Designing a minibinder for a Limosilactobacillus DUF1064 protein

The target is a DUF1064 domain-containing protein from Limosilactobacillus.

Target sequence: MNQRRNFNKKIVKYGEKWDSQYELKFFEQFILPNVRPYNSSSKLVCHIHEGFILEHKKPCRGLNVPSEKYTPDFVIYNEDMEMVHVYDVKSSINAKHPAKCATDIAKSKFRRFMTRYDIPVEVVVPRTYDFKMAMISFTKKLPITYHKNINYDIGRYVGQ

Starting binder sequence: SERLEFLGRLNRFFQRLLFRAREDEDDERIERVRALQLRVFDDLSESGGVEEIQKTPEPRRRFFRRIRRELRQ

Here is the predicted structure of the unmutated complex.
């Protein structure tokens, strides 16, 4: 099997189609035990693969330009249905530029999403007992942080 | 488990409805879909609720007809 071609087979589990083993790992380890509908004791709600409109469809001089959307891996809402986390799961984070868009992450989608929906995107990497988190930032250099659960407040990590 | 599989499929159903409401810029429908998803998942959080709906195809069809009806109101 030639793994350099990245012919990842989709994993079908829990009524969902997972694009990577890391997505599934993060779900099993940090989402399932901590959110509704999977844990009814939690006050947090998780939406898997929720689609957001970044730009509505419109023509360009008669040419059809389709809509642009962003589909984060997980969106976490509080009991008032306010977004408290937007997670994009990756296998690794660039240690030199963890908070800059210097990775393979789609920079323009993150920029548009963050300005349109007023919440930072959190890139996360699952580990055995915790996960790394790098908050997407275009101007500030924000450090990689480490978390054992999703109960943290992102306001503590945006700097001001 | 069959419970987690059903809940996952139900999430996808709600995400499709939510995305369509966003495409239409229908703020009231967005709020209704989000509230309904929460209430439905609270109702199904007990183990017996999912199993009852999945006994035969008819209870499942009735379940989704009820959801669609509630979304209209």
């Amino acid at each position: 099997m030639n793994q350099r071609r990245n012919f990842n087979k989709k994993i079908v589990k829990y009524g969902e189609k997972w694009d990577s083993q890391y997505e599934l790992k993060f779900f099993e380890q940090f989402i399932l035990p901590n959110v509704r509908p999977y844990n009814s004791s939690s006050k947090l709600v998780c939406h898997i693969h929720e689609g957001f409109i970044l730009e509505h469809k419109k023509p360009c001089r008669g040419l059809n330009v389709p809509s642009e959307k962003y589909t984060p891996d997980f969106v976490i809402y509080n009991e008032d249905m306010e977004m408290v986390h937007v997670y994009d799961v990756k296998s690794s984070i660039n240690a030199k530029h963890p908070a800059k868009c210097a990775t393979d992450i789609a920079k323009s989608k993150f920029r548009r999403f963050m300005t349109r929906y007023d919440i930072p995107v959190e890139v996360v990497v699952p580990r055995t007992y915790d996960f790394k988190m790098a908050m997407i930032s275009f101007t500030k250099k924000l450090p990689i942080t480490y978390h054992k659960n999703i109960n943290y407040d992102i306001g503590r990590y945006v700097g001001q | 488990s069959e419970r987690l599989e059903f809940l996952g499929r139900l999430n996808r159903f709600f995400q499709r409805l939510l995305f369509r409401a966003r495409e239409d810029e229908d703020d009231e429908r967005i709020e209704r879909v989000r509230a309904l998803q929460l209430r439905v998942f609270d109702d199904l959080s007990e183990s017996g609720g999912v199993e009852e709906i999945q006994k035969t195809p008819e209870p499942r069809r009735r379940f989704f007809r009820r959801i669609r009806r509630e979304l209209r109101q």

All structures and effects here are computed rather than measured, with each effect drawn from a comparison of predicted interfaces.

The first mutant changes glutamate 5 to methionine and glutamine 15 to asparagine, both in the binder's first helix. The pair is expected to hurt binding. Glu5 hydrogen-bonds to the backbone of the target's loop residues Tyr14 and Gly15, whereas methionine can only rest against them. Asn15 gains a backbone bond to target Ile48 but loses glutamine's packing on His47. Either change could be responsible, and the starting design stays.

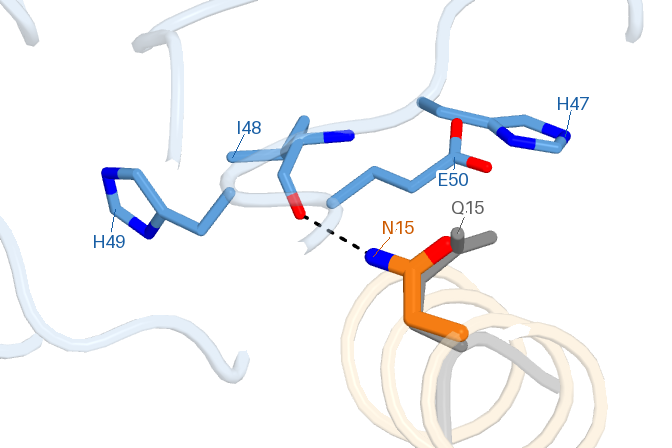
Binder glutamine 15 to asparagine near target His47, Ile48 and Glu50, with the old side chain gray, the new one orange and target residues blue. These views use one predicted model apiece and draw its polar contacts as dashes; the description keeps to bonds found in a majority of the models.

Changing glutamate 5 to alanine on its own is predicted to diminish binding sharply. The mutant has no reliable placement on the target and is dropped. Alanine cannot hydrogen-bond through its side chain and has little surface to offer target Tyr14, which suggests that Glu5 helps anchor this end of the helix.

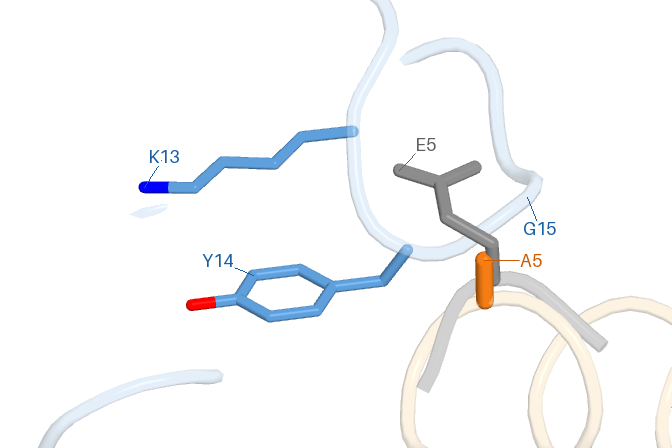
Binder glutamate 5 to alanine, with target Lys13, Tyr14 and Gly15.

Next come glutamate 5 to valine and glutamine 15 to arginine, which together are expected to hurt badly. Again the binding position is uncertain, so there are no new contacts to interpret. Valine, like alanine, lacks the carboxylate that bonds to the target backbone. That may be explanation enough, leaving the arginine's effect unknown. Neither is kept.

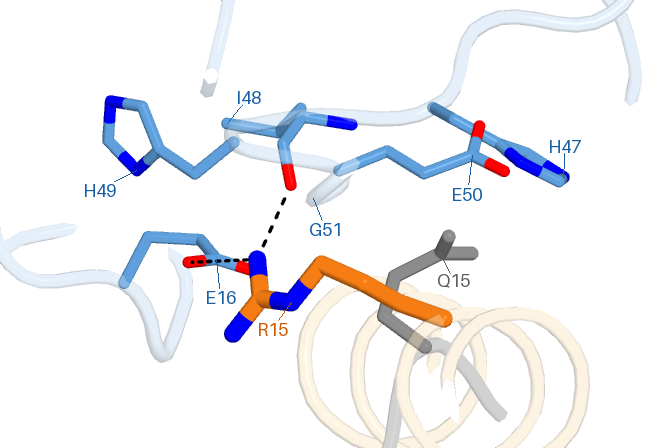
Binder glutamine 15 to arginine, with target His47, Ile48 and Glu50.

Phenylalanine 19 to serine, further along the first helix, is predicted to boost binding. The ring lies against target Gly51, Ile53 and Lys69, while the small hydroxyl side chain hydrogen-bonds to Glu50. The binder also shifts: its Asn11 trades a backbone bond with target Ile48 for one with Cys46, and its Glu5 moves toward Lys13, losing the Gly15 bond. Removing the bulky ring may let the helix settle more favorably. This becomes the best design so far.

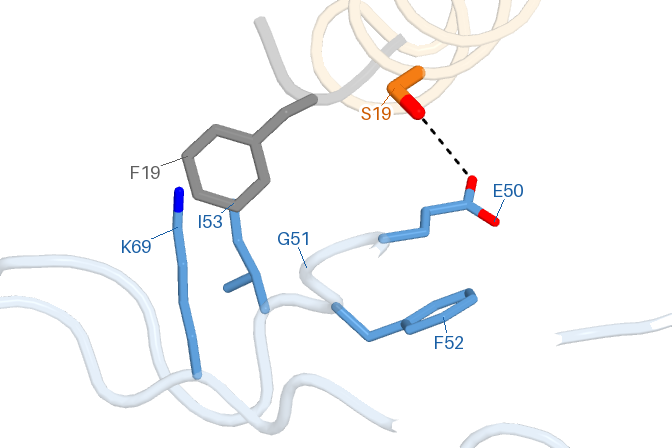
Binder phenylalanine 19 to serine, with target Glu50, Gly51, Ile53 and Lys69.

The next mutant combines glutamine 15 to threonine and leucine 18 to alanine in the first helix with phenylalanine 41 to tyrosine in the second. It is expected to help. Thr15 gives up a backbone bond to target Ile48 and fits against His47 and Glu50. Ala18 leaves Leu18's packing on target His47 and Met81 largely vacant, while Tyr41 adds Val45 to the ring's existing partners, Arg36 and Pro37. Binder Ser19 now bonds to the target's Gly51 backbone instead of Glu50, and Glu5 regains its Gly15 bond. Smaller side chains may let the first helix sit more snugly, though the credit cannot be divided. All three replacements carry forward.

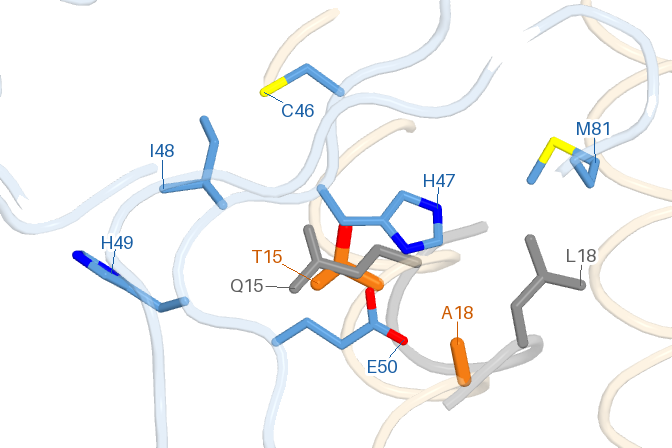
Binder glutamine 15 to threonine and leucine 18 to alanine, with target His47, Ile48, Glu50 and Met81.

With arginine 34 to phenylalanine in the second helix and glutamine 54 to isoleucine in the third, the prediction is another boost in binding. Arg34 leans on target Met81, whereas the phenylalanine reaches Tyr77 as well. An aromatic ring and a methionine are natural partners for a nonpolar side chain. Position 54 has no lasting contact with the target in either form, so Phe34 is the likelier cause, although it is not tested alone. Both join the best design so far.

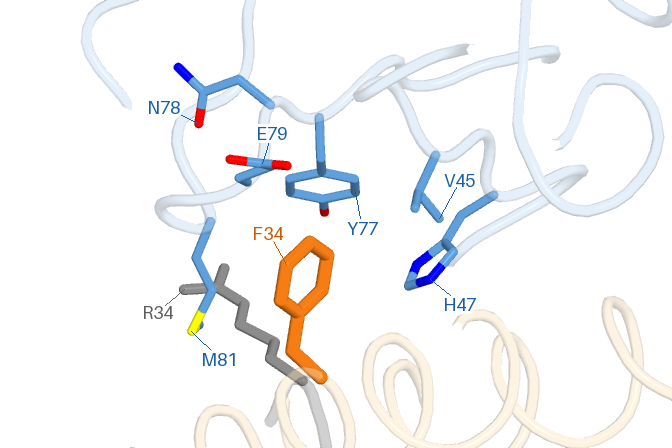
Binder arginine 34 to phenylalanine, with target Tyr77 and Met81.

Arginine 9 to glutamate in the first helix, paired with glutamine 37 to glutamate in the second, leaves predicted binding about the same. Position 9 only grazes target Tyr14 and Gly15 with either charge. Glu37 keeps glutamine's hydrogen bond to target His47 and adds packing against it, but binder Glu5 and Leu38 lose some packing elsewhere. The mutant is not adopted.

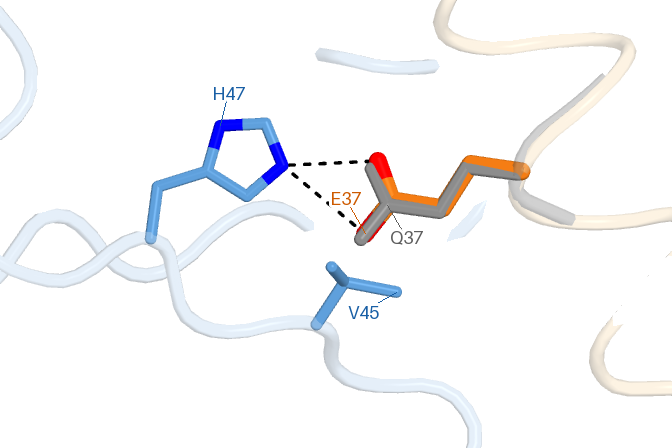
Binder glutamine 37 to glutamate, with target Val45 and His47.

Threonine 15 to isoleucine, phenylalanine 34 to isoleucine and leucine 38 to lysine, spread over the first two helices, are predicted to diminish binding greatly. Each new side chain keeps its predecessor's target partners: His47 and Glu50 for Ile15, which also reaches Ile48; Tyr77 and Met81 for Ile34; and Glu79 for Lys38. Further away, binder Glu5 loses its packing on target Lys13 and Tyr14, and binder Glu25 leaves Ile53. The local contacts do not explain so large a drop, and the set is discarded.

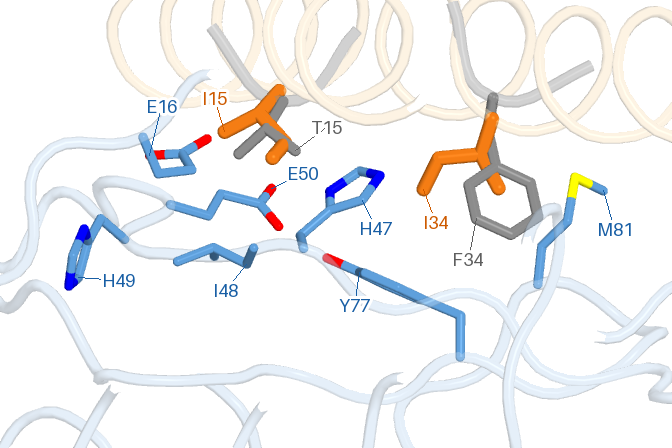
Binder threonine 15 to isoleucine and phenylalanine 34 to isoleucine, with target His47, Glu50, Tyr77 and Met81.

Another mutant takes phenylalanine 34 to leucine and glutamine 37 to tryptophan. It is expected to hurt a great deal. Leu34 still meets target Met81 but falls short of Tyr77, and Trp37 lies against His47 without the hydrogen bond. Binder Asn11 switches back from target Cys46 to Ile48, and binder Arg12 loses its salt bridge to Glu16. Reduced reach at 34 and added bulk at 37 are both plausible causes. Phe34 and Gln37 stay.

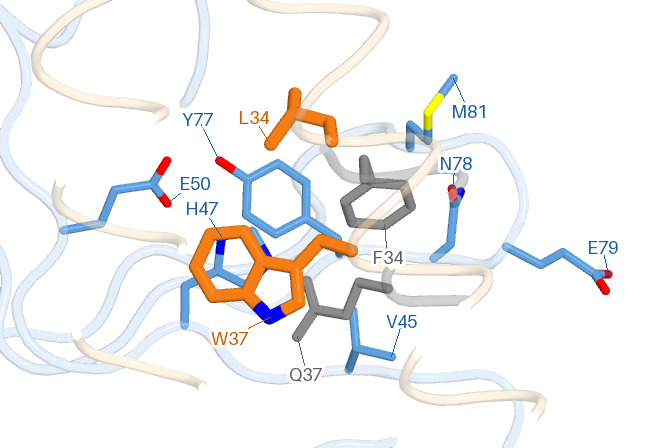
Binder phenylalanine 34 to leucine and glutamine 37 to tryptophan, with target His47, Tyr77 and Met81.

For arginine 22 to lysine, phenylalanine 34 to methionine and glutamine 37 to asparagine, little change in binding is expected. Lys22, late in the first helix, reproduces arginine's salt bridge to target Glu50, packing on Phe52 and hydrogen bond to Tyr77. Flexible Met34 covers target Tyr77 and Met81 and also touches His47, to which Asn37 still hydrogen-bonds. Preserving the chemistry at each site seems sufficient, but none of the three is retained.

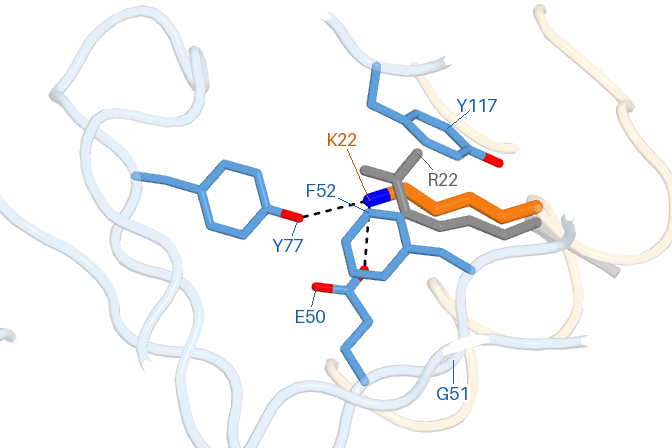
Binder arginine 22 to lysine, with target Glu50, Phe52 and Tyr77.

Leucine 4 to isoleucine and arginine 12 to alanine, both in the first helix, make no real difference to predicted binding. Isoleucine sits against target Tyr14 and Tyr38 just as leucine does. Ala12 touches target Gly15 and gives up the salt bridge to Glu16, which therefore appears dispensable. Binder Glu5 also loses its Gly15 bond without evident cost. The best design so far is unchanged.

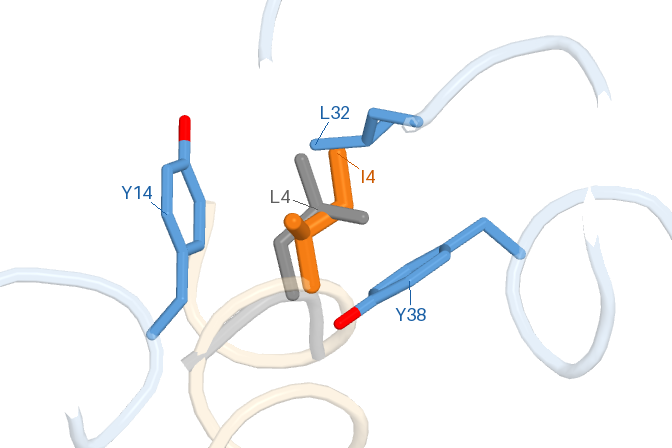
Binder leucine 4 to isoleucine, with target Tyr14 and Tyr38.

Arginine 12 to lysine alone is expected neither to help nor to hurt. Lysine keeps the positive charge and the salt bridge to target Glu16, and adds some packing there. As even alanine is tolerated, this pairing probably contributes little. Arg12 remains.

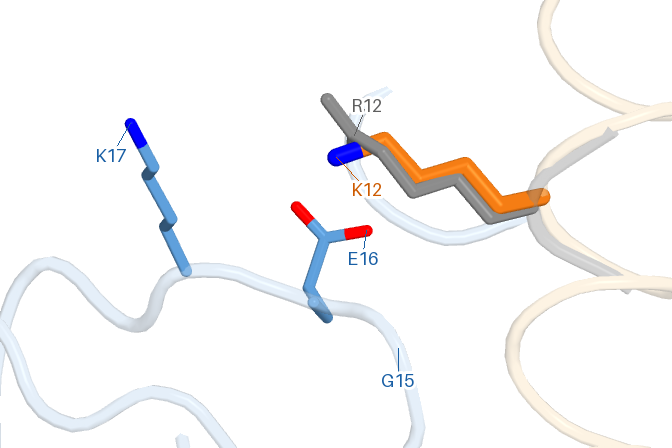
Binder arginine 12 to lysine, with target Gly15, Glu16 and Lys17.

A mutant with arginine 9 to tyrosine, alanine 18 to asparagine and glutamine 37 to arginine is predicted to bind about as well as the best design so far. Tyr9 stays at the fringe of target Tyr14 and Gly15, while Asn18 comes into firmer contact with His47. Arg37 preserves the hydrogen bond to target His47 and lies along it and Val45. Position 37 thus seems to accept either charge while that bond survives. These replacements are set aside.

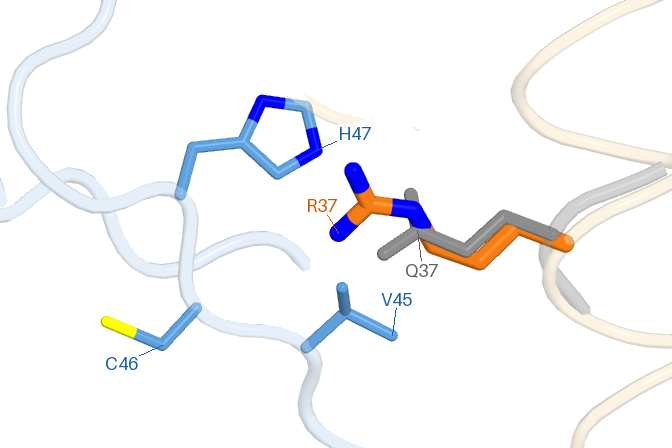
Binder glutamine 37 to arginine, with target Val45, Cys46 and His47.

By itself, arginine 9 to glutamate has essentially no predicted effect. Both side chains merely brush target Tyr14 and Gly15, so reversing the charge probably has little to act on. The binder keeps Arg9.

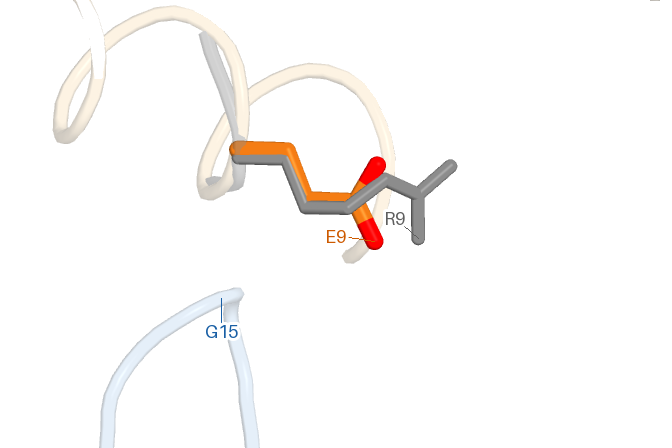
Binder arginine 9 to glutamate, with target Gly15.

Arginine 22 to alanine and glutamate 23 to arginine, at the end of the first helix, leave expected binding roughly level. Ala22 forfeits arginine's contacts with target Glu50, Phe52 and Tyr77. Arg23 exchanges a salt bridge to target Lys69 for packing on Ile53. The contacts do not explain why these losses cost so little, but they show that a well-connected residue need not be essential in the prediction. Neither replacement goes forward.

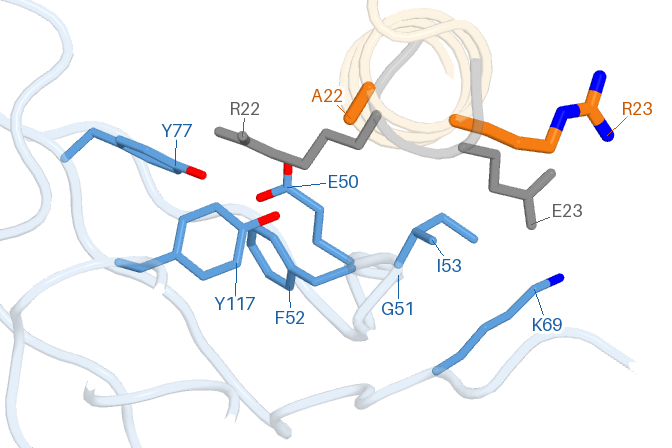
Binder arginine 22 to alanine and glutamate 23 to arginine, with target Glu50, Phe52, Ile53, Lys69 and Tyr77.

Glutamine 37 to glutamate returns, this time with glycine 49 to alanine in the third helix, and the combination is predicted to boost binding. Glu37 again adds packing to its hydrogen bond with target His47, and binder Tyr41 regains contact with Val45. Position 49 makes no persistent contact, though alanine generally stabilizes a helix better than glycine. Since Glu37 brings no gain when paired with Glu9, the benefit may come from Ala49 or from the combination. This is now the best design so far.

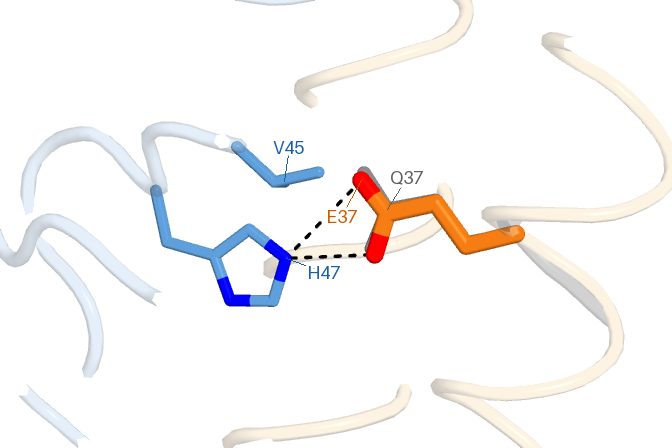
Binder glutamine 37 to glutamate, with target Val45 and His47.

Threonine 15 to proline is expected to hurt. Proline still touches target His47 and Glu50, but it lacks a backbone amide hydrogen and tends to bend a helix. One turn away, binder Asn11 leaves the backbone of target Cys46 and bonds to Tyr38, consistent with a disturbed first helix. Thr15 is kept.

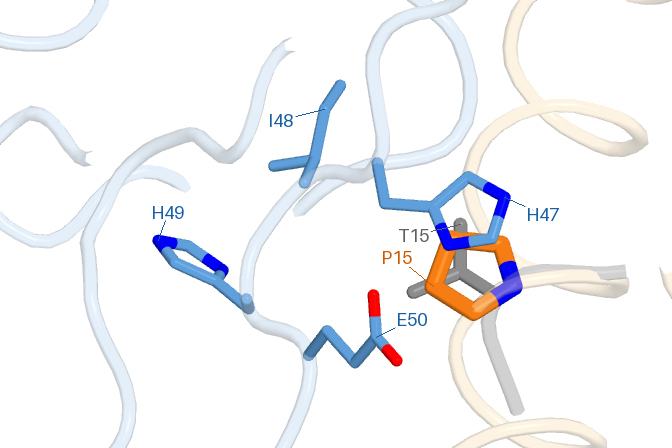
Binder threonine 15 to proline, with target His47, Ile48 and Glu50.

When arginine 12 to lysine is tried in the updated design, predicted binding holds steady. Lysine again takes over the salt bridge to target Glu16 and rests against that residue, so the two basic side chains appear interchangeable. It is not adopted.

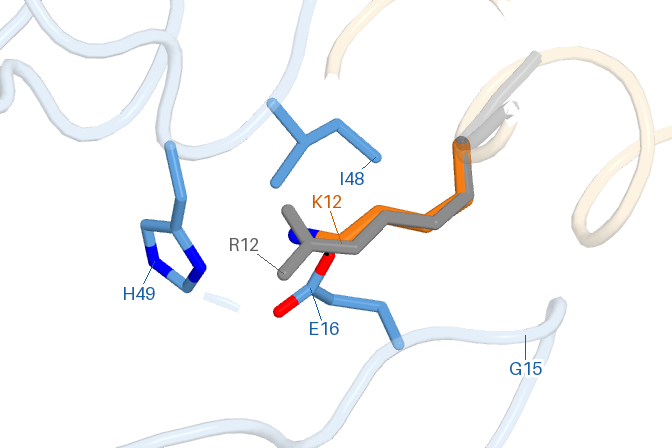
Binder arginine 12 to lysine, with target Gly15 and Glu16.

Combining arginine 9 to glutamate with arginine 12 to lysine is expected to make little difference. Glu9 scarcely reaches the target, and Lys12 maintains the pairing with target Glu16. This matches their separate behavior, and both arginines stay.

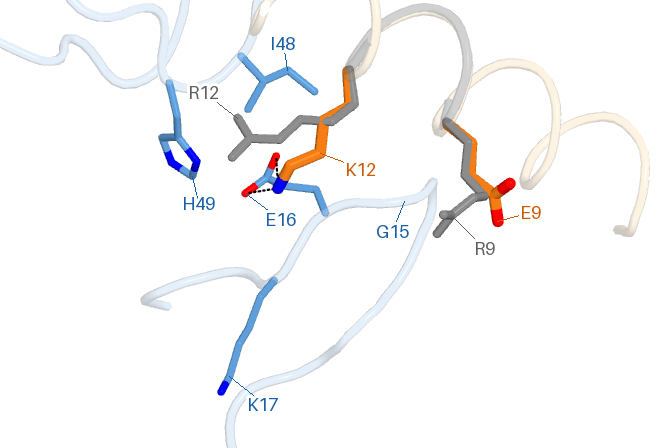
Binder arginine 9 to glutamate and arginine 12 to lysine, with target Gly15, Glu16 and Lys17.

The best design overall carries Thr15, Ala18, Ser19, Phe34, Glu37, Tyr41, Ala49 and Ile54. It is predicted to bind far better than the starting design, with a confidently modelled interface.

Final binder sequence: SERLEFLGRLNRFFTRLASRAREDEDDERIERVFALELRVYDDLSESGAVEEIIKTPEPRRRFFRRIRRELRQ

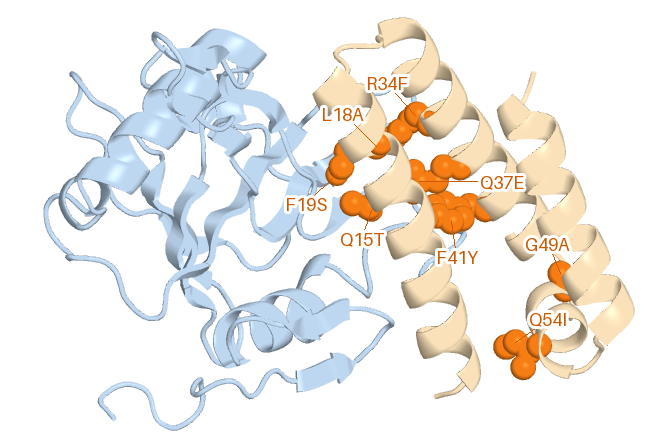
The final complex, with the target pale blue, the binder pale orange and side chains that differ from the start as orange spheres.

Against this target, the predictions favor an interface carried by the binder's first two helices. In the first, they favor glutamate at 5 to bond with the backbone at target Tyr14 and Gly15, flanked by aliphatic residues at 4 and 7 against Tyr14, Pro37 and Tyr38. Binder Asn11 bonds to the target's Cys46 backbone. Along the target stretch from His47 to Gly51, the preferred set is compact: threonine at 15, alanine at 18 and serine at 19.

In the second helix, the predictions favor phenylalanine at 34 against target Tyr77 and Met81, with methionine an apparent alternative. Position 37 suits a polar side chain that hydrogen-bonds to target His47. Binder Tyr41 covers target Arg36, Pro37 and Val45, and binder Asp42 pairs with Arg36. Binder positions 9, 12, 22 and 23 look tolerant, despite the salt bridges at the latter three.

The predictions disfavor nonpolar replacements at binder position 5, proline at 15 and phenylalanine at 19. Isoleucine at 15, isoleucine or leucine at 34, tryptophan at 37 and lysine at 38 also call for caution, although each appears only in a poorly faring combination and cannot be blamed alone.